The target is trafficking protein particle complex subunit 6B from Malassezia, possibly a single domain of it.

Target sequence: MAATLAQSAAYKTKRANDMVAQLHLDDPDARVPPALSSADEAEMANSRMEAVGAHAGACLVERLATDRPRTKDTLERVKFVCKELWTTVWDKQIDNLRTNHRGVFVLQDNHFRPLLGVRDAPVYVAQQLAYATGIIQGALRRLGVAASVHADASAMPQCAFHVRVAT

Starting binder, a nanobody: EVQLAESGGGLVEPGGSLRLSCAASGRDFEIYSMGWGRQAPGKQRELVATISTDGSTKYVDSVKGRFTISRDNAKNTVYLQMNSLKPEDTAVYYCNAEIGGEWGPGGNSWGQGTQVTVSS

The predicted pose of the binder on its target:
Amino acid sequence: MAATLAQSAAYKTKRANDMVAQLHLDDPDARVPPALSSADEAEMANSRMEAVGAHAGACLVERLATDRPRTKDTLERVKFVCKELWTTVWDKQIDNLRTNHRGVFVLQDNHFRPLLGVRDAPVYVAQQLAYATGIIQGALRRLGVAASVHADASAMPQCAFHVRVAT
Amino acid sequence: EVQLAESGGGLVEPGGSLRLSCAASGRDFEIYSMGWGRQAPGKQRELVATISTDGSTKYVDSVKGRFTISRDNAKNTVYLQMNSLKPEDTAVYYCNAEIGGEWGPGGNSWGQGTQVTVSS
């Protein structure tokens, strides 16, 4: 029952990713590093997934933002990520947007679709969080906002993305 | 969600002083507006002092000049220095952490409270 819903969300996400992933999947020279510890392998995989997300986020902004920013208002750019971009990738909007109005934003998704029905899969969870983090960072960078992003999924399937704008 | 634990309450004579501390845990202490509220018996809890993320402070008139709120982001701690205490300051004092929402509910957390009693 829960697996069917998780599979449906994953299939919708795949459609948004196909255009960007084609560039990475067509690289036959991608190297498999020598045998590494499982912690080192996980860290490298997460870094690769974050980079894939960042590229995807930037490309999605180019296709979605028909009137590239008419203002330099950082809050409006974050709202674009919460609404238009989130809907394109995960078929819903962010549920809560919070900010201290000093460059910190918290984007909360109460039922983050990649995590629905997931149990005892920490590698999968880490990769999905890295991908989503990358998408946010890449999209914001393409919109002119340099930011760091940290994901908190301590209360799954709830996930919160903490965005700090670089000063 | 941020968790708050107060300390420093106690019994003190009128005119005396106390310093309350609030230890915060959880993520992103520095994104919250912090504050101290108090609840006297039979009354509603009232927020008496706040300090924003940039250090700006606000006080209710009944404590201005007597209470000073401060924060230490490196230690995830908020303080309330209470001087010239009066019997009407007797209450349970609660630490507060708040952040407003652009849409959806904002975040608002309170601690368990620490008793302050001012009497001879």

The structures and the outcomes below were all computed, none was measured, and whether any of these designs really binds is unknown.

Trial 1 tested the substitution p.Gly104Lys, in the binder's third CDR loop (CDR3), counting residues sequentially along the chain shown. The variant ranked lower than the parent, the starting design, which was therefore kept. In the parent, Gly104 came only lightly near the target's Asp95 and Asn96, on a strand. With Lys104, the model no longer placed this part of the interface reliably, so no replacement contacts could be read. A lysine might have been expected to suit a neighboring aspartate, but the long side chain probably had no easy place in so close a spot.

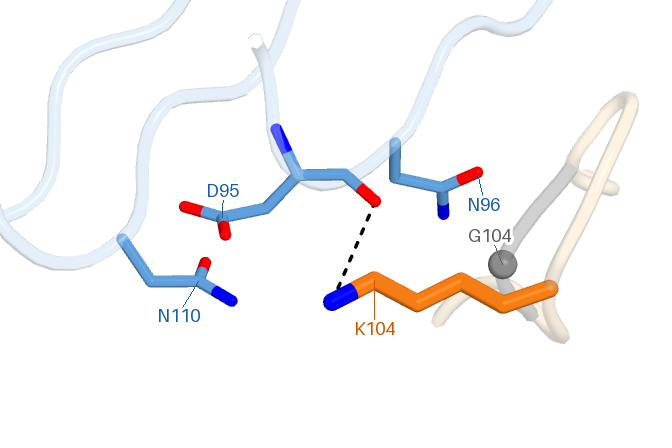
Close-up of p.Gly104Lys, with the old side chain gray, the new one orange, and the target's Asp95, Asn96 and Asn110 blue. The close-ups each come from a single predicted structure, whose polar contacts are dashed; the description keeps to bonds found in a majority of the models.

Trial 2 tested p.Gly100Ser, also in CDR3. The variant ranked about level with the parent, which stayed in place. Gly100 had only a slight contact with the target's Arg98, and Ser100 had equally slight ones with Arg98 and Thr99. A small polar side chain that met so little of the target probably had little to gain or lose.

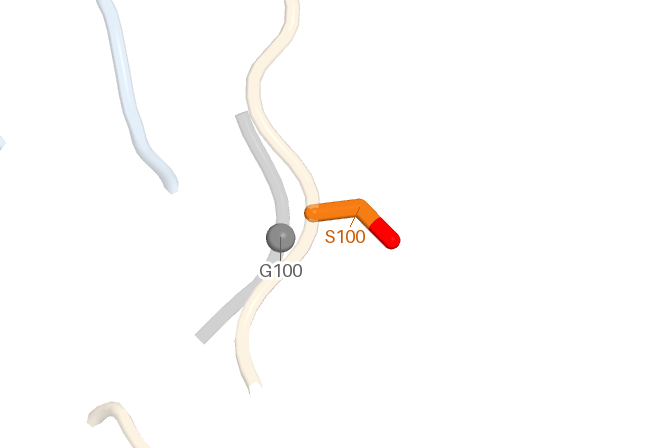
Close-up of p.Gly100Ser, with no target residue close enough to be drawn.

Trial 3 combined p.Trp103Arg and p.Pro105Glu, two CDR3 substitutions. The pair was predicted to bind worse, and the parent was retained. Trp103 had lain against the target's Lys79, Cys82 and Leu97, its side chain hydrogen-bonding to the backbone of Ile94 and its own backbone pairing with that of Leu97. Pro105 had rested on Asn96 and made a backbone hydrogen bond to Arg98. Neither new residue could be placed dependably. Putting Arg103 near the target's Lys79 set like charges together, a likely cost, but the trial cannot divide the blame between the two changes.

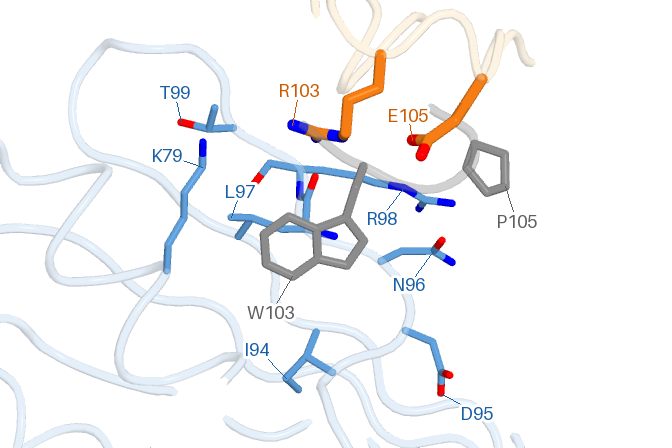
Close-up of p.Trp103Arg and p.Pro105Glu, the variant laid onto the earlier design's pose, with the target's Lys79, Ile94, Asp95, Asn96, Leu97, Arg98 and Thr99.

Trial 4 combined p.Ile99Asp and p.Glu102Lys, again in CDR3. Predicted affinity fell, and the parent was unchanged. Ile99 had sat against the target's Arg98. Glu102 had done much more: it touched Leu75, Leu97 and Thr99, formed a salt bridge with Lys79, hydrogen-bonded to His101, and paired backbone to backbone with Leu97. The model gave no trustworthy position for either replacement. Reversing the charge opposite Lys79 probably hurt, though the share owed to each substitution was not separable here.

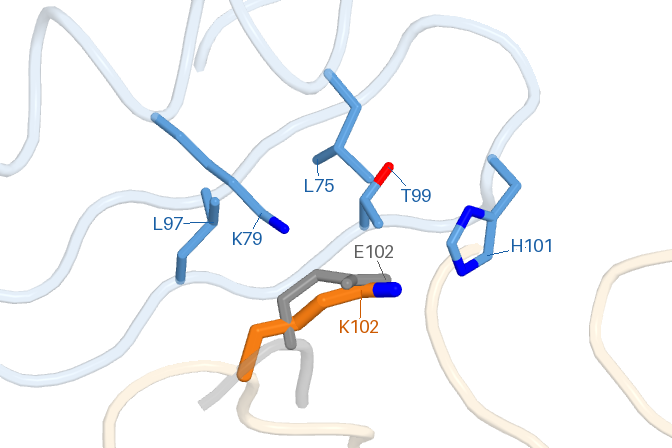
Close-up of p.Glu102Lys, with the target's Leu75, Lys79, Leu97, Thr99 and His101.

Trial 5 combined p.Arg27Leu, in the first CDR loop (CDR1), with p.Gly104Ala in CDR3. The double variant ranked lower, and the parent was kept. Arg27 had hydrogen-bonded to the target's His150 and formed a salt bridge with Asp152, while Gly104 had only brushed Asp95 and Asn96. The variant's contacts could not be read with any certainty. Leucine cannot replace the salt bridge, which may have mattered, but the alanine was changed at the same time, so the cause remained open.

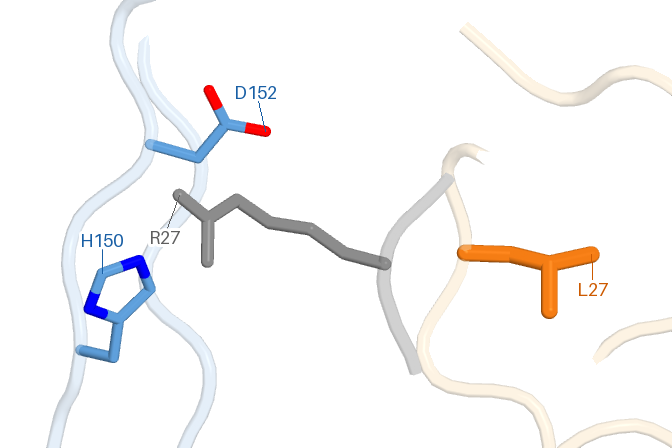
Close-up of p.Arg27Leu, the variant laid onto the earlier design's pose, with the target's His150 and Asp152.

Trial 6 tested p.Trp103Ile on its own. The variant was predicted to improve binding, and it became the new parent. Ile103 gave up Trp103's contact with the target's Lys79 and its side-chain hydrogen bond to the backbone of Ile94. It kept Cys82, Leu97 and the backbone pairing with Leu97, and it added contact with Lys83. Elsewhere, the binder's Glu1 gained a salt bridge with Arg98. A more compact, fully nonpolar side chain may simply have suited this spot better than a large aromatic one.

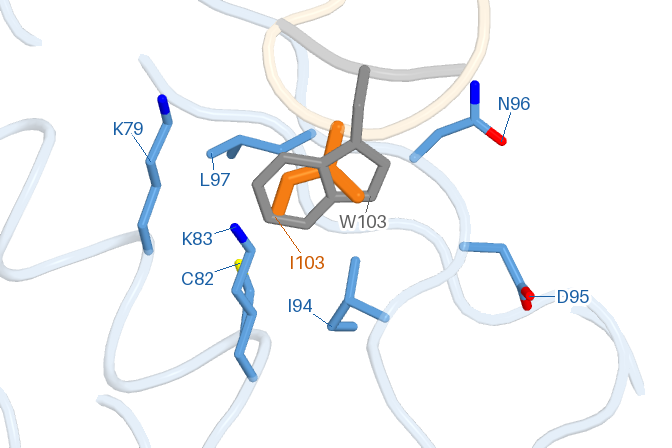
Close-up of p.Trp103Ile, with the target's Lys79, Cys82, Lys83, Ile94, Asp95, Asn96 and Leu97.

Trial 7 tested p.Glu102Lys alone, now beside Ile103. It ranked far lower than the parent, which was carried on. Glu102 still held its salt bridge with the target's Lys79, its hydrogen bond to His101, its contacts with Leu75 and Leu97, and its backbone pairing with Leu97. With Lys102, none of these could be modelled dependably. Placing one lysine opposite another probably replaced attraction with repulsion, and this time no second substitution clouded the result.

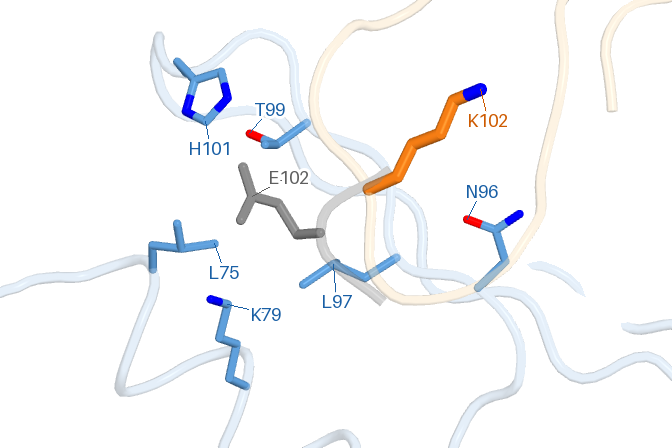
Close-up of p.Glu102Lys, with the target's Leu75, Lys79, Asn96, Leu97, Thr99 and His101.

Trial 8 combined p.Ile99Tyr and p.Gly101Ala in CDR3. The pair ranked higher, and it became the new parent. Tyr99 stayed against the target's Arg98, as Ile99 had. Ala101 lightly touched Asn96, Leu97 and Arg98, where Gly101 had reached only Leu97. In CDR1, Asp28 gained contacts with Val104 and His162, although Glu1 lost its salt bridge with Arg98. An aromatic ring can sit favorably against a positively charged arginine, which may have helped, but the two substitutions could not be credited separately.

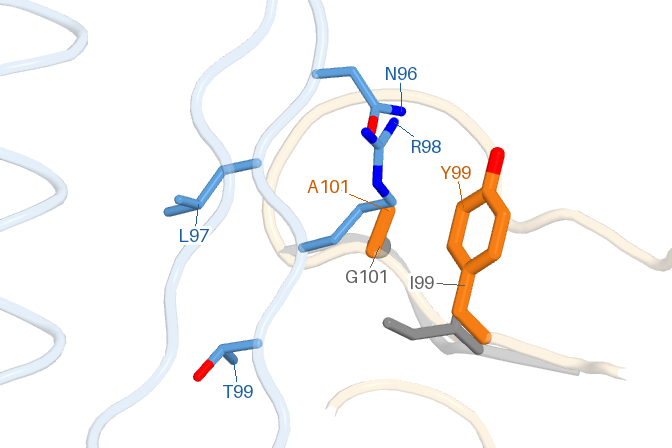
Close-up of p.Ile99Tyr and p.Gly101Ala, with the target's Asn96, Leu97, Arg98 and Thr99.

Trial 9 tested p.Ile103Glu. The variant was predicted to bind worse, so the parent remained. Glu103 gained a salt bridge with the target's Lys83 and kept the backbone pairing with Leu97. It lost Ile103's contact with Cys82 and the backbone hydrogen bond to Asn96, and the neighboring Glu102 no longer lay against Lys79. The new charge pair apparently did not repay the loss of a nonpolar side chain here.

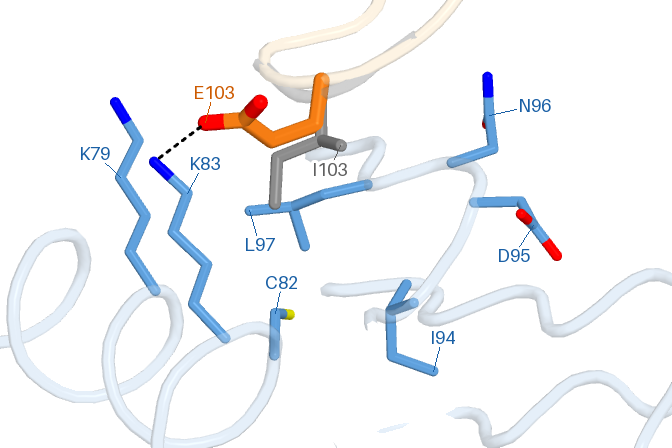
Close-up of p.Ile103Glu, with the target's Lys79, Cys82, Lys83, Ile94, Asp95, Asn96 and Leu97.

Trial 10 tested p.Gly104Asp. Predicted affinity fell sharply, and the parent was kept. Gly104 still only grazed the target's Asp95 and Asn96, and Asp104 could not be positioned with any assurance. A negative charge beside Asp95 was a likely handicap, on top of the added bulk.

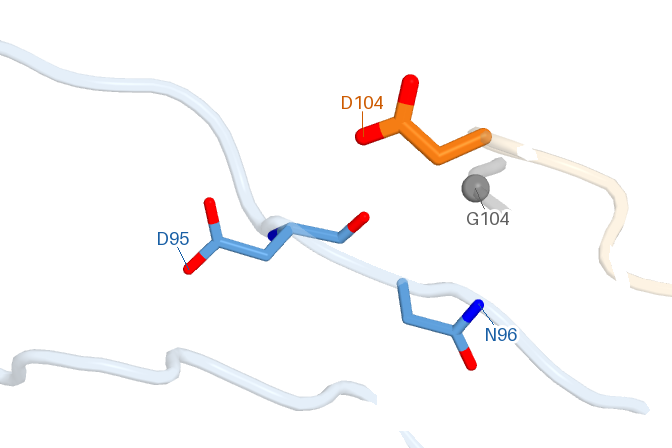
Close-up of p.Gly104Asp, with the target's Asp95 and Asn96.

Trial 11 tested p.Tyr99Trp. The variant ranked higher than the parent and replaced it. Trp99 lay against the target's Arg98, just as Tyr99 had, while Asp28 lost its contact with Val104 and its salt bridge with Arg164. The listed contacts therefore do not explain the gain. The larger aromatic surface facing Arg98 is a plausible reason.

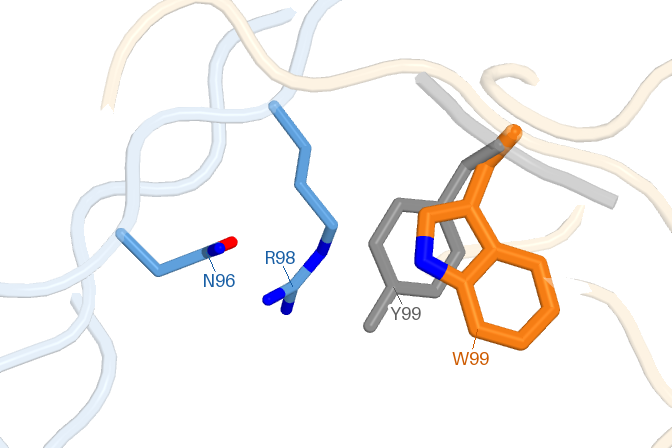
Close-up of p.Tyr99Trp, with the target's Asn96 and Arg98.

Trial 12 tested p.Gly104Ala without any companion. The variant was predicted to bind far worse, and the parent stayed. Gly104 had made only faint contact with the target's Asp95 and Asn96, and the model offered no dependable arrangement for Ala104. Since alanine adds just one methyl group and no charge, the position probably has little tolerance for any side chain at all.

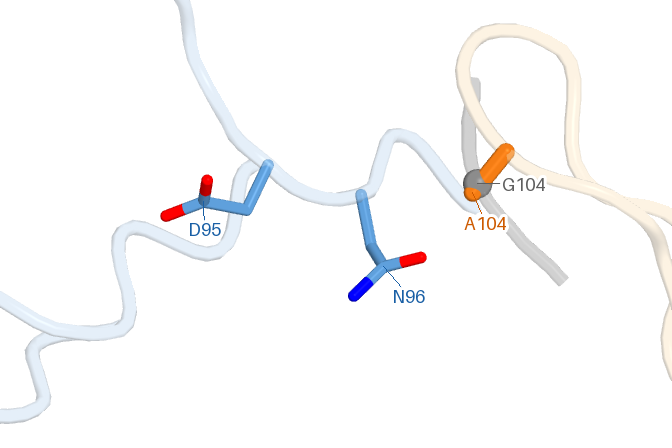
Close-up of p.Gly104Ala, with the target's Asp95 and Asn96.

Trial 13 tested p.Ile103Tyr. The variant ranked lower, and the parent was retained. On paper, Tyr103 lost little: it kept the target's Cys82, Lys83 and Leu97 and both backbone hydrogen-bonding partners, Asn96 and Leu97. It also added contacts with Ile94 and Asp95 and a side-chain hydrogen bond to the backbone of Ile94. The contacts do not account for the drop, though the result agrees with trial 6, where the bulky aromatic also ranked below isoleucine.

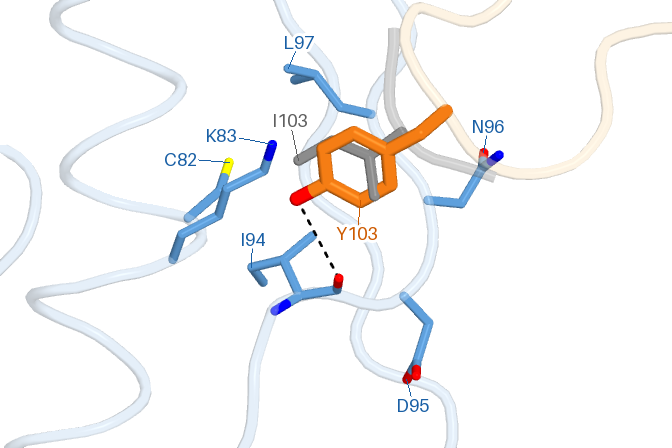
Close-up of p.Ile103Tyr, with the target's Cys82, Lys83, Ile94, Asp95, Asn96 and Leu97.

Trial 14 tested p.Trp99Leu. It was predicted to impair binding severely, and the parent was unchanged. Leu99 still touched the target's Arg98, and Asp28 even gained a salt bridge with Arg164, but the binder's Ile31 lost its contact with Arg98. Leucine is nonpolar but has no aromatic ring to set against the arginine, which may be what was missed.

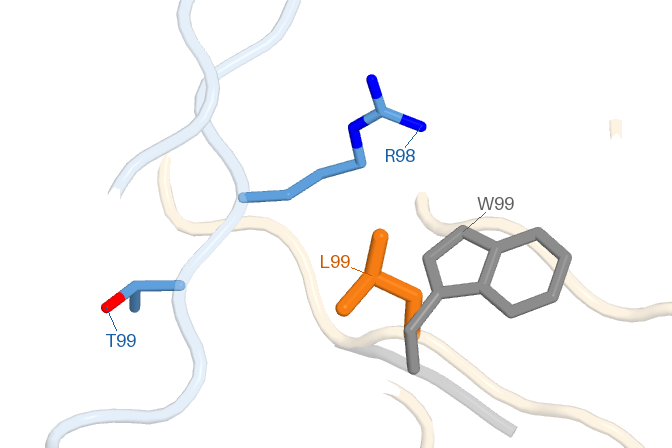
Close-up of p.Trp99Leu, with the target's Arg98 and Thr99.

Trial 15 tested p.Ile103Thr. The variant ranked far lower, and the parent was kept. Thr103 preserved the backbone hydrogen bonds to the target's Asn96 and Leu97, yet every packing contact of Ile103, with Cys82, Lys83, Asn96 and Leu97, disappeared. Threonine is smaller and more polar than isoleucine, so it probably filled this site poorly.

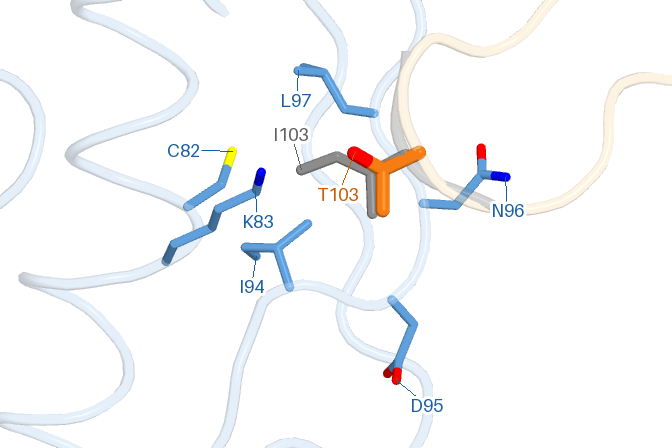
Close-up of p.Ile103Thr, with the target's Cys82, Lys83, Ile94, Asp95, Asn96 and Leu97.

Trial 16 tested p.Asp28Leu in CDR1. Predicted affinity fell, and the parent remained. Asp28 had formed a salt bridge with the target's Arg98, hydrogen-bonded to His162 and touched Val106. Leu28 lay against Val106 and His162 but could make neither polar interaction. Losing a negative charge next to an arginine is the likely cost.

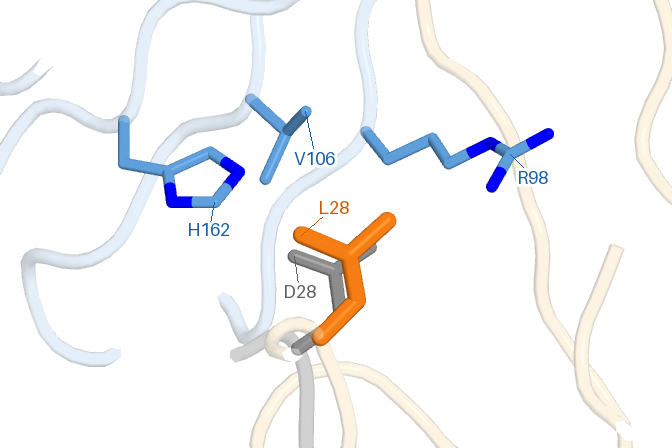
Close-up of p.Asp28Leu, with the target's Arg98, Val106 and His162.

Trial 17 tested p.Ala101Trp in CDR3. The variant was predicted to bind far worse, and the parent was not replaced. Ala101 had lightly touched the target's Asn96, Leu97 and Arg98; Trp101 managed only faint contact with Leu97 and Arg98, even as Asp28 gained a salt bridge with Arg164. The contacts alone do not explain so large a fall, but a bulky side chain may have been too big for this position.

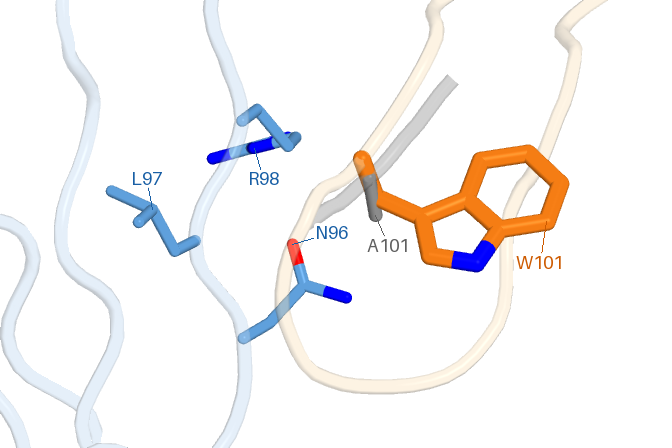
Close-up of p.Ala101Trp, with the target's Asn96, Leu97 and Arg98.

The best design overall was thus the parent set in trial 11. It carried Trp99, Ala101 and Ile103 and was predicted to bind far better than the starting design.

Best design: EVQLAESGGGLVEPGGSLRLSCAASGRDFEIYSMGWGRQAPGKQRELVATISTDGSTKYVDSVKGRFTISRDNAKNTVYLQMNSLKPEDTAVYYCNAEWGAEIGPGGNSWGQGTQVTVSS

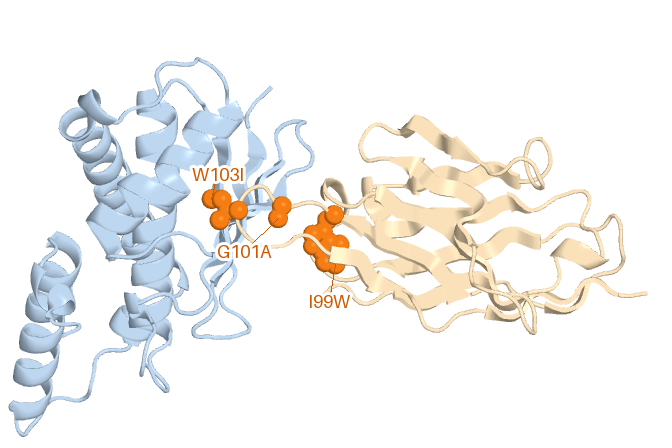
The whole final complex, with the target pale blue, the binder pale orange, and the side chains that differ from the start shown as orange spheres.

What the predictions favor for this target is a CDR3 loop laid along the strand from Asp95 to Thr99 and reaching the helix that carries Leu75, Lys79, Cys82 and Lys83. Position 103 favored isoleucine, a mid-sized nonpolar side chain against Cys82, Lys83 and Leu97. Tryptophan and tyrosine ranked lower there, as did glutamate despite its salt bridge, and threonine fared very badly. Position 102 favored glutamate, which pairs with Lys79; a lysine there is best avoided. Position 99 favored a broad aromatic against Arg98, with tryptophan ahead of tyrosine and leucine far behind.

Small residues mattered as well. Position 104 favored glycine: alanine and aspartate alone were each strongly unfavorable, and lysine also ranked lower. Position 101 should stay small. Tryptophan was very poor there, while alanine's own benefit is unproven because it arrived together with Tyr99. Position 100 accepted serine with little change.

In CDR1, an acid at position 28 suited the arginines and His162 better than leucine did. Arg27 and Pro105 were changed only alongside other residues, so their own importance remains uncertain. Broadly, the predictions favor acids facing the target's lysines and arginines, an aromatic over Arg98, one compact nonpolar anchor at position 103, and no added bulk where the loop runs close to the strand.